Nanobody design against a RelE/ParE family toxin

The site on this betaproteobacterial type II toxin-antitoxin toxin, of the RelE/ParE family, poses a problem of mixed chemistry. A short strand runs beside helices where acidic, basic, amide and hydrophobic side chains lie close together, so a binder must cover greasy patches without stranding polar groups. None of these binders has been made or tested; all structures and binding effects are predictions.

Target sequence: MNLVVEAQAQAELNDARDYYLEHASANIARAFLEQFERAVNLLRMHPALGTPVSARLRKLPLRRFPYWLIYRLHGETLSILAVAHQRRRPGYWSRWR

Starting nanobody: DVQLVESGGGLVQAGGSLRVSCAASGRSISDFQMGWFRQAPGKEREFVAAINANGNIKYYADSVKGRFTISRDSAKNTVYLQMNSLKPEDTAVYYCAAVEKSRLIFSNRPRDIDYWGQGTQVTVSS

Predicted complex (target, then binder):
Amino acid sequence: MNLVVEAQAQAELNDARDYYLEHASANIARAFLEQFERAVNLLRMHPALGTPVSARLRKLPLRRFPYWLIYRLHGETLSILAVAHQRRRPGYWSRWR
Amino acid sequence: DVQLVESGGGLVQAGGSLRVSCAASGRSISDFQMGWFRQAPGKEREFVAAINANGNIKYYADSVKGRFTISRDSAKNTVYLQMNSLKPEDTAVYYCAAVEKSRLIFSNRPRDIDYWGQGTQVTVSS
């Protein structure tokens, strides 16, 4: 199974890490990224674990941090499409329907 | 500290393939996120691909997704970039990069990189 973290998710990882570095600590920023990797590895083993969001998309919460992993499985590729803060920003979801 | 030496660059025709290698010494690549950046003349160094310290999560820039594959061989302490379907726009110096996993688990930004190689030139002719 190929696992790909898409460019938007990469940018969102950078933004979240920078937020925690600035507003918390380096240790907390590192813990966030550890929880991201843990969640991705869970999805590699159990691709259907997340909750359906649409016909093609699923979401999985990060442990201990208020973020969703938005992902899909197509063929043998699991794609992490977004790392979205659970706080609702109305325009944030427009691209996902 | 870790030293990074790239090799395998060269001249290739558009549509062709090339593999560049990054041999690490001094420390294990399993201590780092390893990656590739590239710099064309007159442009900023840009992210190409990365592989996490465990080797099981890969990241690609949109411009290379589907054409380039990052991989590693822990026994040889070496990271590879397989470049297929090459385009003239891929012409650049390719740099190996390492980020300490103990400091940052992920980055695709040049300013966050802890160690750089000296680069290998890849030239794609039409």

Numbering is sequential along each chain, with no antibody scheme. Each variant is built on and compared with the reference, the best design so far, which is initially the starting nanobody. Changes are always to the binder.

1. Seemingly, the predicted affinity with Ile57→Leu, Leu104→Thr and Phe106→Tyr is far lower than the reference's. In the reference, Ile57 in CDR2 rests against target Leu3, Glu37 and Val40. In CDR3, Leu104 grazes target Arg17, and Phe106 lies on target Gln10 and Leu13. The variant cannot be placed reliably, so no single change can be blamed.

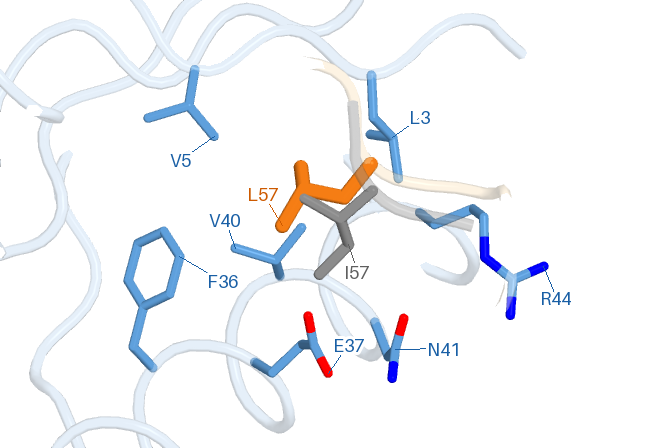
Ile57→Leu near target Leu3, Glu37 and Val40, with the old side chain gray, the new one orange and target residues blue. These views use one predicted model apiece and draw its polar contacts as dashes; some don't hold up in repeat predictions, and the text doesn't count them.

2. On the matter of Glu100→Asp, predicted binding improves. This CDR3 residue keeps its charge, becomes shorter and has no lasting target contact in either form, so the contacts leave the gain unexplained. This variant becomes the reference.

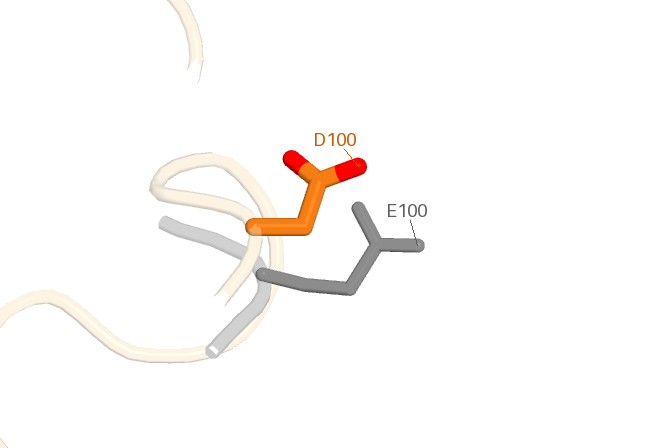
Glu100→Asp, with no target residue near enough to draw.

3. With Lys58→Trp, Arg103→Asp and Ser107→Asp in place, the target is predicted to be engaged far worse than by the reference. Trp58 in CDR2 preserves backbone pairing with target Leu3 and Val5 and adds side-chain contact with Asn2 and Leu3. In CDR3, position 103 still only brushes target Arg30, while Asp107 turns a glancing contact with target Arg17 into a salt bridge. Binder Lys101 and Ile105 lose their hold on Arg30, however, so the new contacts may come at the cost of the loop's seating.

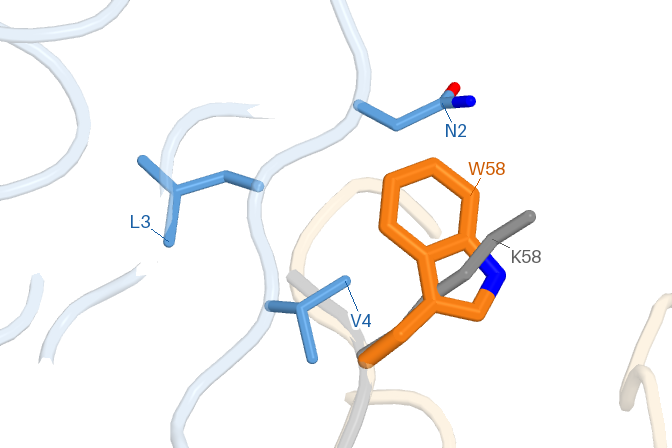
Lys58→Trp beside target Asn2, Leu3 and Val4.

4. The Tyr59→Phe variant should bind less tightly than the reference, by prediction. Either ring at this CDR2 position lies against target Val5 and Gln10, but binder Ile57 now loses contact with target Glu37, and binder Ile105 with target Arg30. The hydroxyl may help position the surrounding interface, though it shows no hydrogen bond to the target.

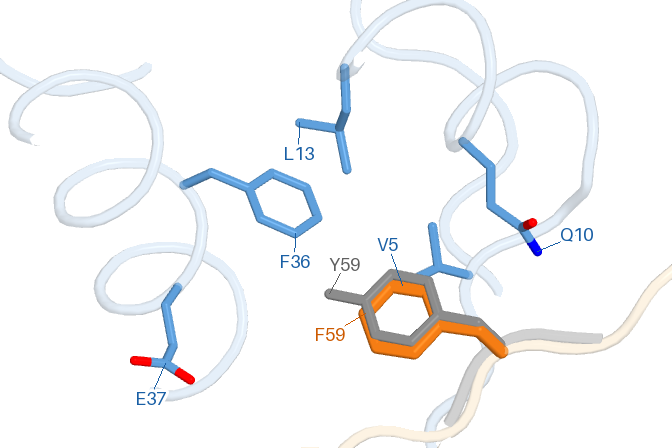
Tyr59→Phe among target Val5, Gln10, Leu13, Phe36 and Glu37.

5. Combining Leu104→Gln, Phe106→Gly and Asp112→Leu in CDR3 appears to give lower computed affinity than the reference. Gln104 gains a hydrogen bond to target Glu37, and Leu112 leans on target Arg17, which Asp112 only skims. Gly106 gives up the ring's contact with target Gln10 and Leu13. Some packing is gained elsewhere, but binder Lys58 loses its backbone pairing with the target strand. The missing ring and pairing plausibly outweigh the gains.

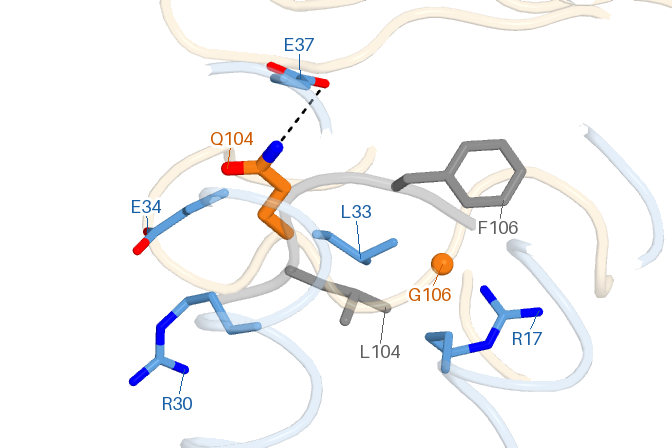
Phe106→Gly and Leu104→Gln near target Arg17, Leu33 and Glu37, with the old binder laid onto the new pose.

6. As for Asn52→Arg, Tyr59→Arg and Arg109→Asn, predicted binding suffers badly. In the reference, Asn52 in CDR2 sits at the edge of target Glu37, Tyr59 covers target Val5, and Arg109 in CDR3 forms a salt bridge with target Asp18. The variant has no dependable binding geometry; losing the ring or the bridge could contribute.

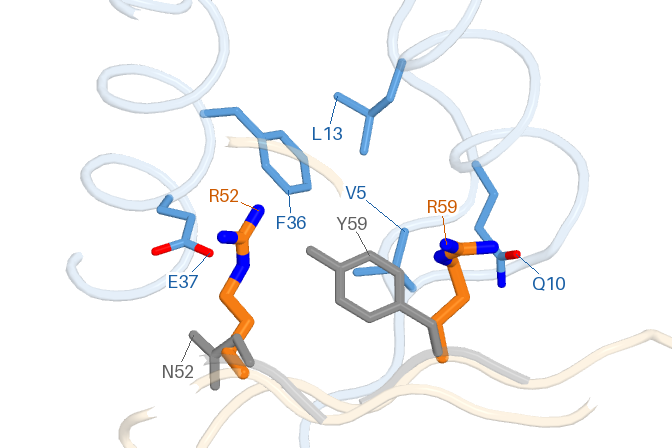
Tyr59→Arg and Asn52→Arg near target Val5, Gln10 and Glu37, with the variant laid onto the earlier pose.

7. With Asn56→Asp, Ser102→Asn and Ser107→Asp, modelled engagement is much poorer than in the reference. There, Asn56 in CDR2 hydrogen-bonds to target Asn41 and touches Arg44, the Ser102 backbone binds target Arg30, and Ser107 grazes target Arg17. Acids near arginines might seem complementary, but the model settles on no convincing complex, and the cause is unresolved.

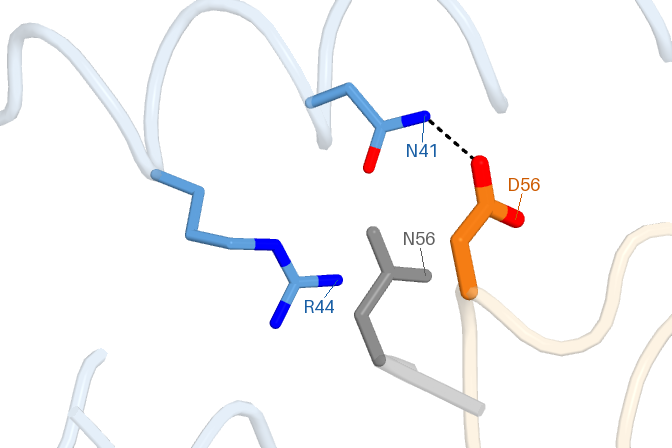
Asn56→Asp beside target Asn41 and Arg44.

8. The Tyr59→Ser variant is expected to bind far less tightly than the reference. Serine hydrogen-bonds to target Gln10 and the Val5 backbone, but the backbone bonds from binder Tyr60 to Gln10, and from binder Lys101 and Ser102 to target Arg30, disappear. Taken with the phenylalanine result, this suggests that both the ring and its hydroxyl matter.

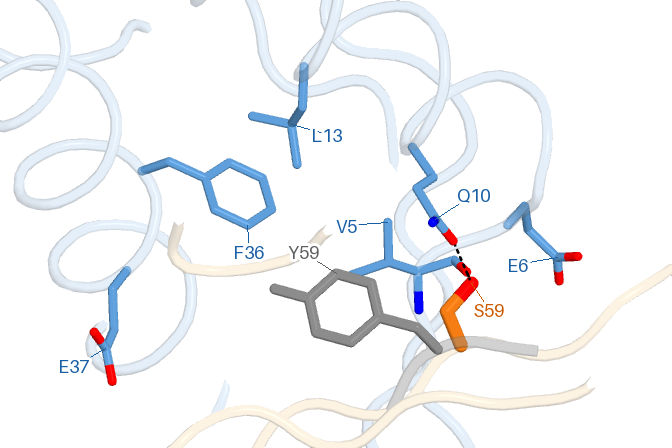
Tyr59→Ser near target Val5, Glu6 and Gln10.

9. Seemingly, the Ser102→Glu variant's predicted affinity is about the same as the reference's. This CDR3 residue keeps its backbone hydrogen bond to target Arg30 and adds a salt bridge to it. Such a pair may barely repay the cost of shedding water. The reference stays.

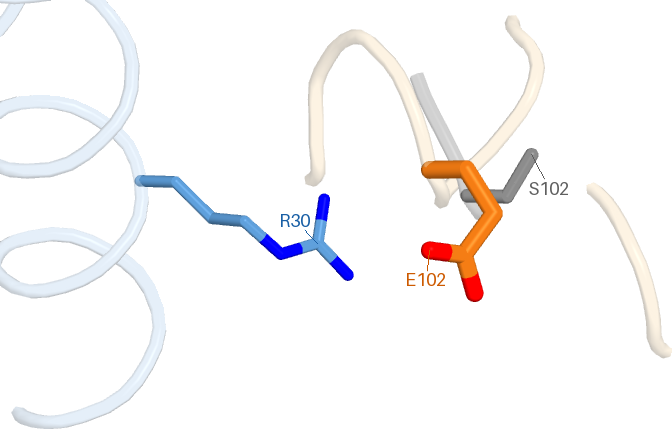
Ser102→Glu beside target Arg30.

10. In the case of Asn52→Tyr, Ser102→Leu and Asn108→Asp, computed binding suffers greatly. The changes enlarge the residues facing target Glu37 and Arg30, and put a charge where Asn108 in CDR3 hydrogen-bonds to target Gln10 and Asn14. Aspartate cannot donate hydrogen bonds as an amide does, but without a credible model of the complex that is only a possible cause.

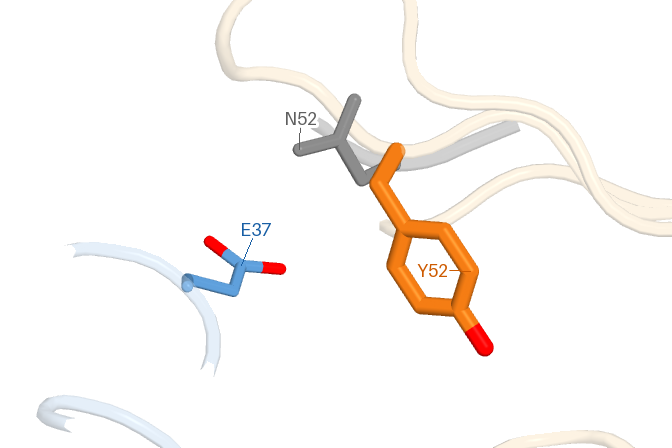
Asn52→Tyr beside target Glu37, with the variant laid onto the earlier pose.

11. With Phe106→Leu in place, predicted engagement falls far below the reference's. Phe106 lies against target Gln10 and Leu13, and its backbone bonds to Arg17. The variant finds no reliable placement, suggesting that hydrophobicity alone is insufficient. Glycine here, alongside other changes, costs less, so leucine's branched shape may matter more than lost bulk.

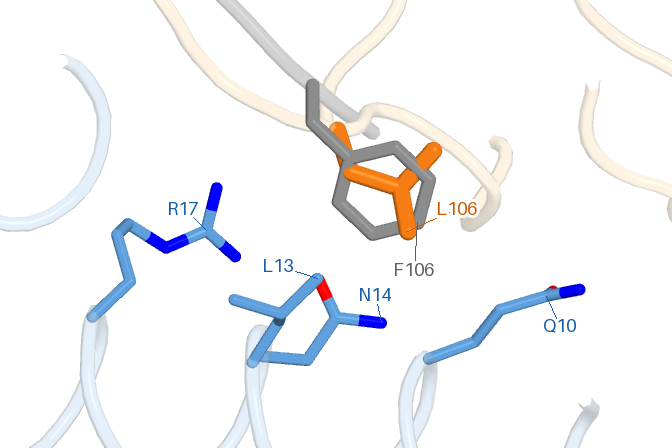
Phe106→Leu near target Gln10, Leu13, Asn14 and Arg17.

12. The Asn108→Leu variant should, by the model, bind much less tightly than the reference. Leucine is similar in size but cannot reproduce the hydrogen bonds to target Gln10 and Asn14, and the binding mode becomes uncertain. These target amides probably need a matching amide partner.

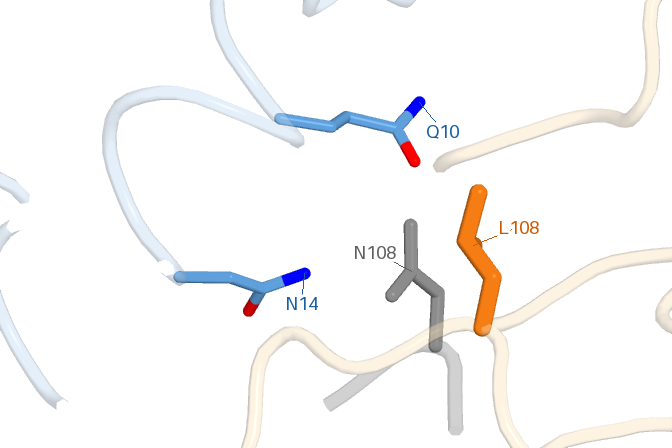
Asn108→Leu beside target Gln10 and Asn14.

13. The Arg109→Gly variant's computed affinity appears far lower than the reference's. Arg109 lies along target Asn14 and pairs with Asp18, despite the like charge of nearby Arg17. No trustworthy complex emerges with glycine, which removes those contacts and may also loosen CDR3.

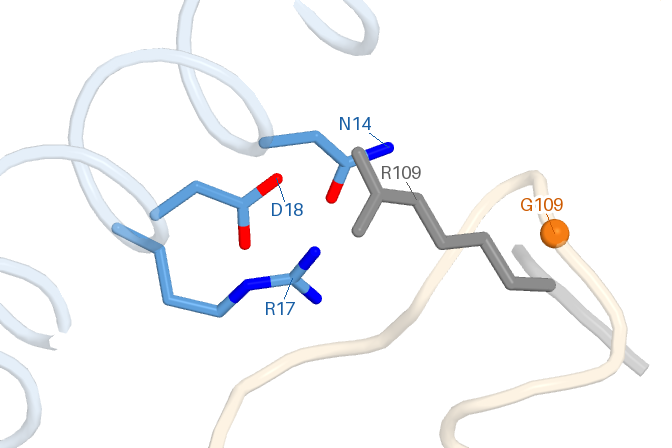
Arg109→Gly near target Asn14, Arg17 and Asp18.

14. On the matter of Ser28→Thr, Ile105→His and Asp112→Glu, predicted binding improves. Position 28 in CDR1 stays clear of the target. His105 retains isoleucine's contact with target Leu33, Glu34 and Glu37 and adds a hydrogen bond to Glu37. The longer Glu112 makes a salt bridge with target Arg17, though it also nears the like-charged Asp18. Binder residues 101, 102 and 105 release target Arg30. Better polar pairing may explain the gain, but the contributions are not separated. All three changes enter the reference.

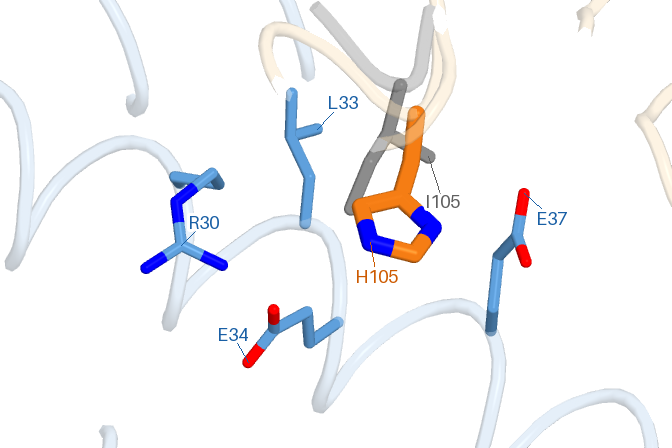
Ile105→His among target Arg30, Leu33, Glu34 and Glu37.

15. With Phe106→Tyr, the target is expected to be engaged far worse than by the reference. The ring still meets target Gln10 and Leu13, and tyrosine adds a hydrogen bond to Gln10. However, its backbone bond to target Arg17 vanishes, as does the bond from binder Asn108 to Gln10. The hydroxyl may disrupt an already well-matched polar network.

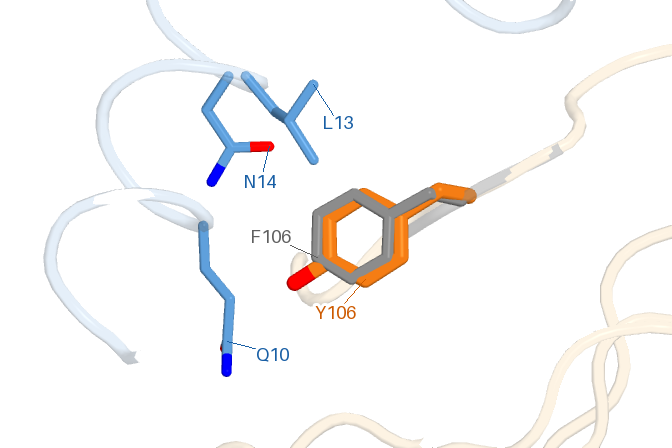
Phe106→Tyr near target Gln10, Leu13 and Asn14.

16. The variant with Asn54→Ser, Asn56→Tyr and Leu104→Thr is predicted to bind more tightly than the reference. Position 54 in CDR2 has no persistent target contact, and position 104 remains marginal to target Arg17 and Leu33. Tyr56 trades a hydrogen bond with target Asn41 for contact with Arg44, whose flat cationic group can suit an aromatic ring. Binder Asn52 also gains a hydrogen bond to target Glu37, and binder Phe106 reaches Leu33. The changes share the credit and are carried forward.

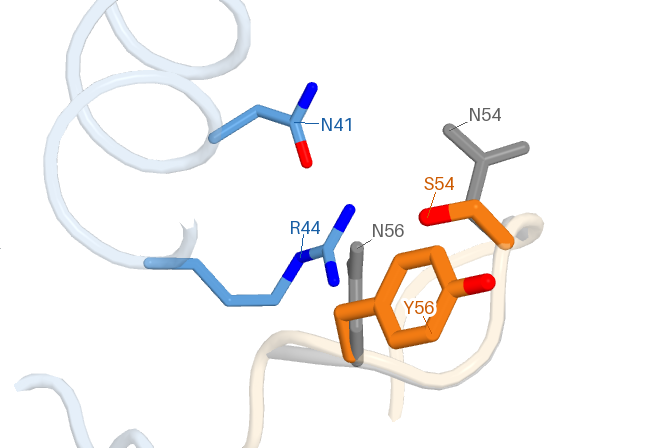
Asn56→Tyr and Asn54→Ser near target Asn41 and Arg44.

17. Seemingly, predicted affinity with Asn52→Asp, Tyr56→Phe and Tyr59→Thr is much lower than the reference's. Asp52 would face target Glu37 with a like charge in place of a hydrogen bond, Phe56 drops the hydroxyl near target Arg44, and Thr59 removes the ring from target Val5 and Gln10. These are inferred liabilities, since the variant cannot be positioned with confidence.

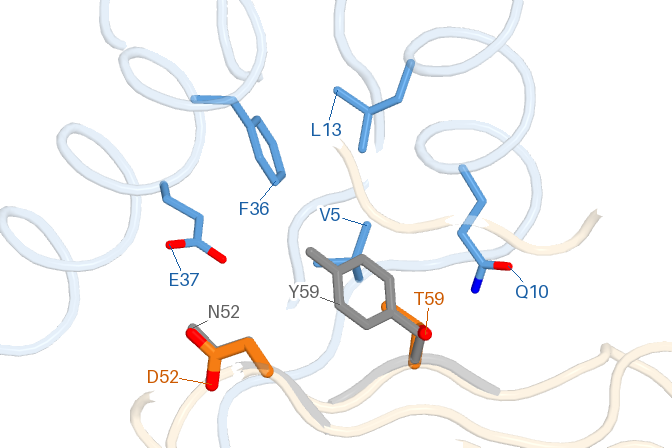
Tyr59→Thr and Asn52→Asp near target Val5, Gln10 and Glu37, with the variant laid onto the earlier pose.

The best design is variant 16, which carries Ser28→Thr, Asn54→Ser, Asn56→Tyr, Glu100→Asp, Leu104→Thr, Ile105→His and Asp112→Glu. It is predicted to bind far better than the starting nanobody, with a confidently modelled interface.

Final sequence: DVQLVESGGGLVQAGGSLRVSCAASGRTISDFQMGWFRQAPGKEREFVAAINASGYIKYYADSVKGRFTISRDSAKNTVYLQMNSLKPEDTAVYYCAAVDKSRTHFSNRPREIDYWGQGTQVTVSS

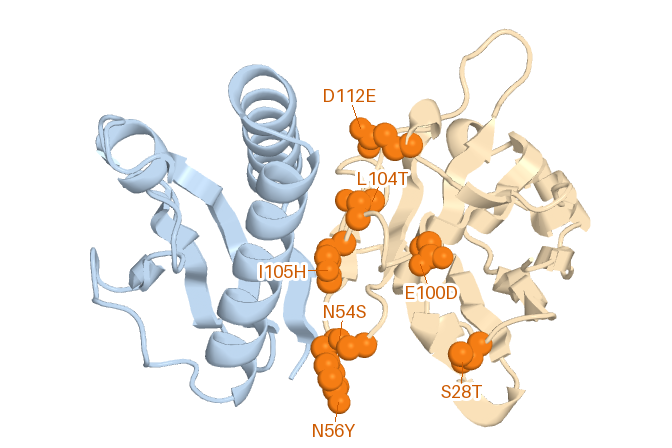
The final complex, with the target pale blue, the binder pale orange and side chains that differ from the start as orange spheres.

The predictions favor a binder that holds the target's strand and helices together. On the strand, the Lys58 backbone pairs with target Leu3 and Val5, flanked by binder Ile57 and Tyr60, while framework Lys65 pairs with target Glu6. Single changes give the firmest preferences: tyrosine at binder position 59 over target Val5 and Gln10, phenylalanine at 106 against Gln10 and Leu13, an amide at 108 for Gln10 and Asn14, and arginine at 109 for Asp18. Grouped changes more tentatively support hydrogen-bond donors at 52 and 105 for target Glu37, an aromatic ring at 56 for Arg44, and glutamate at 112 for Arg17.

The predictions argue against exchanging tyrosine and phenylalanine at 59 or 106, shrinking those rings, or stripping the polar groups from 108 and 109. They also give little reason to add a salt bridge or hydrogen bond that disturbs neighboring contacts.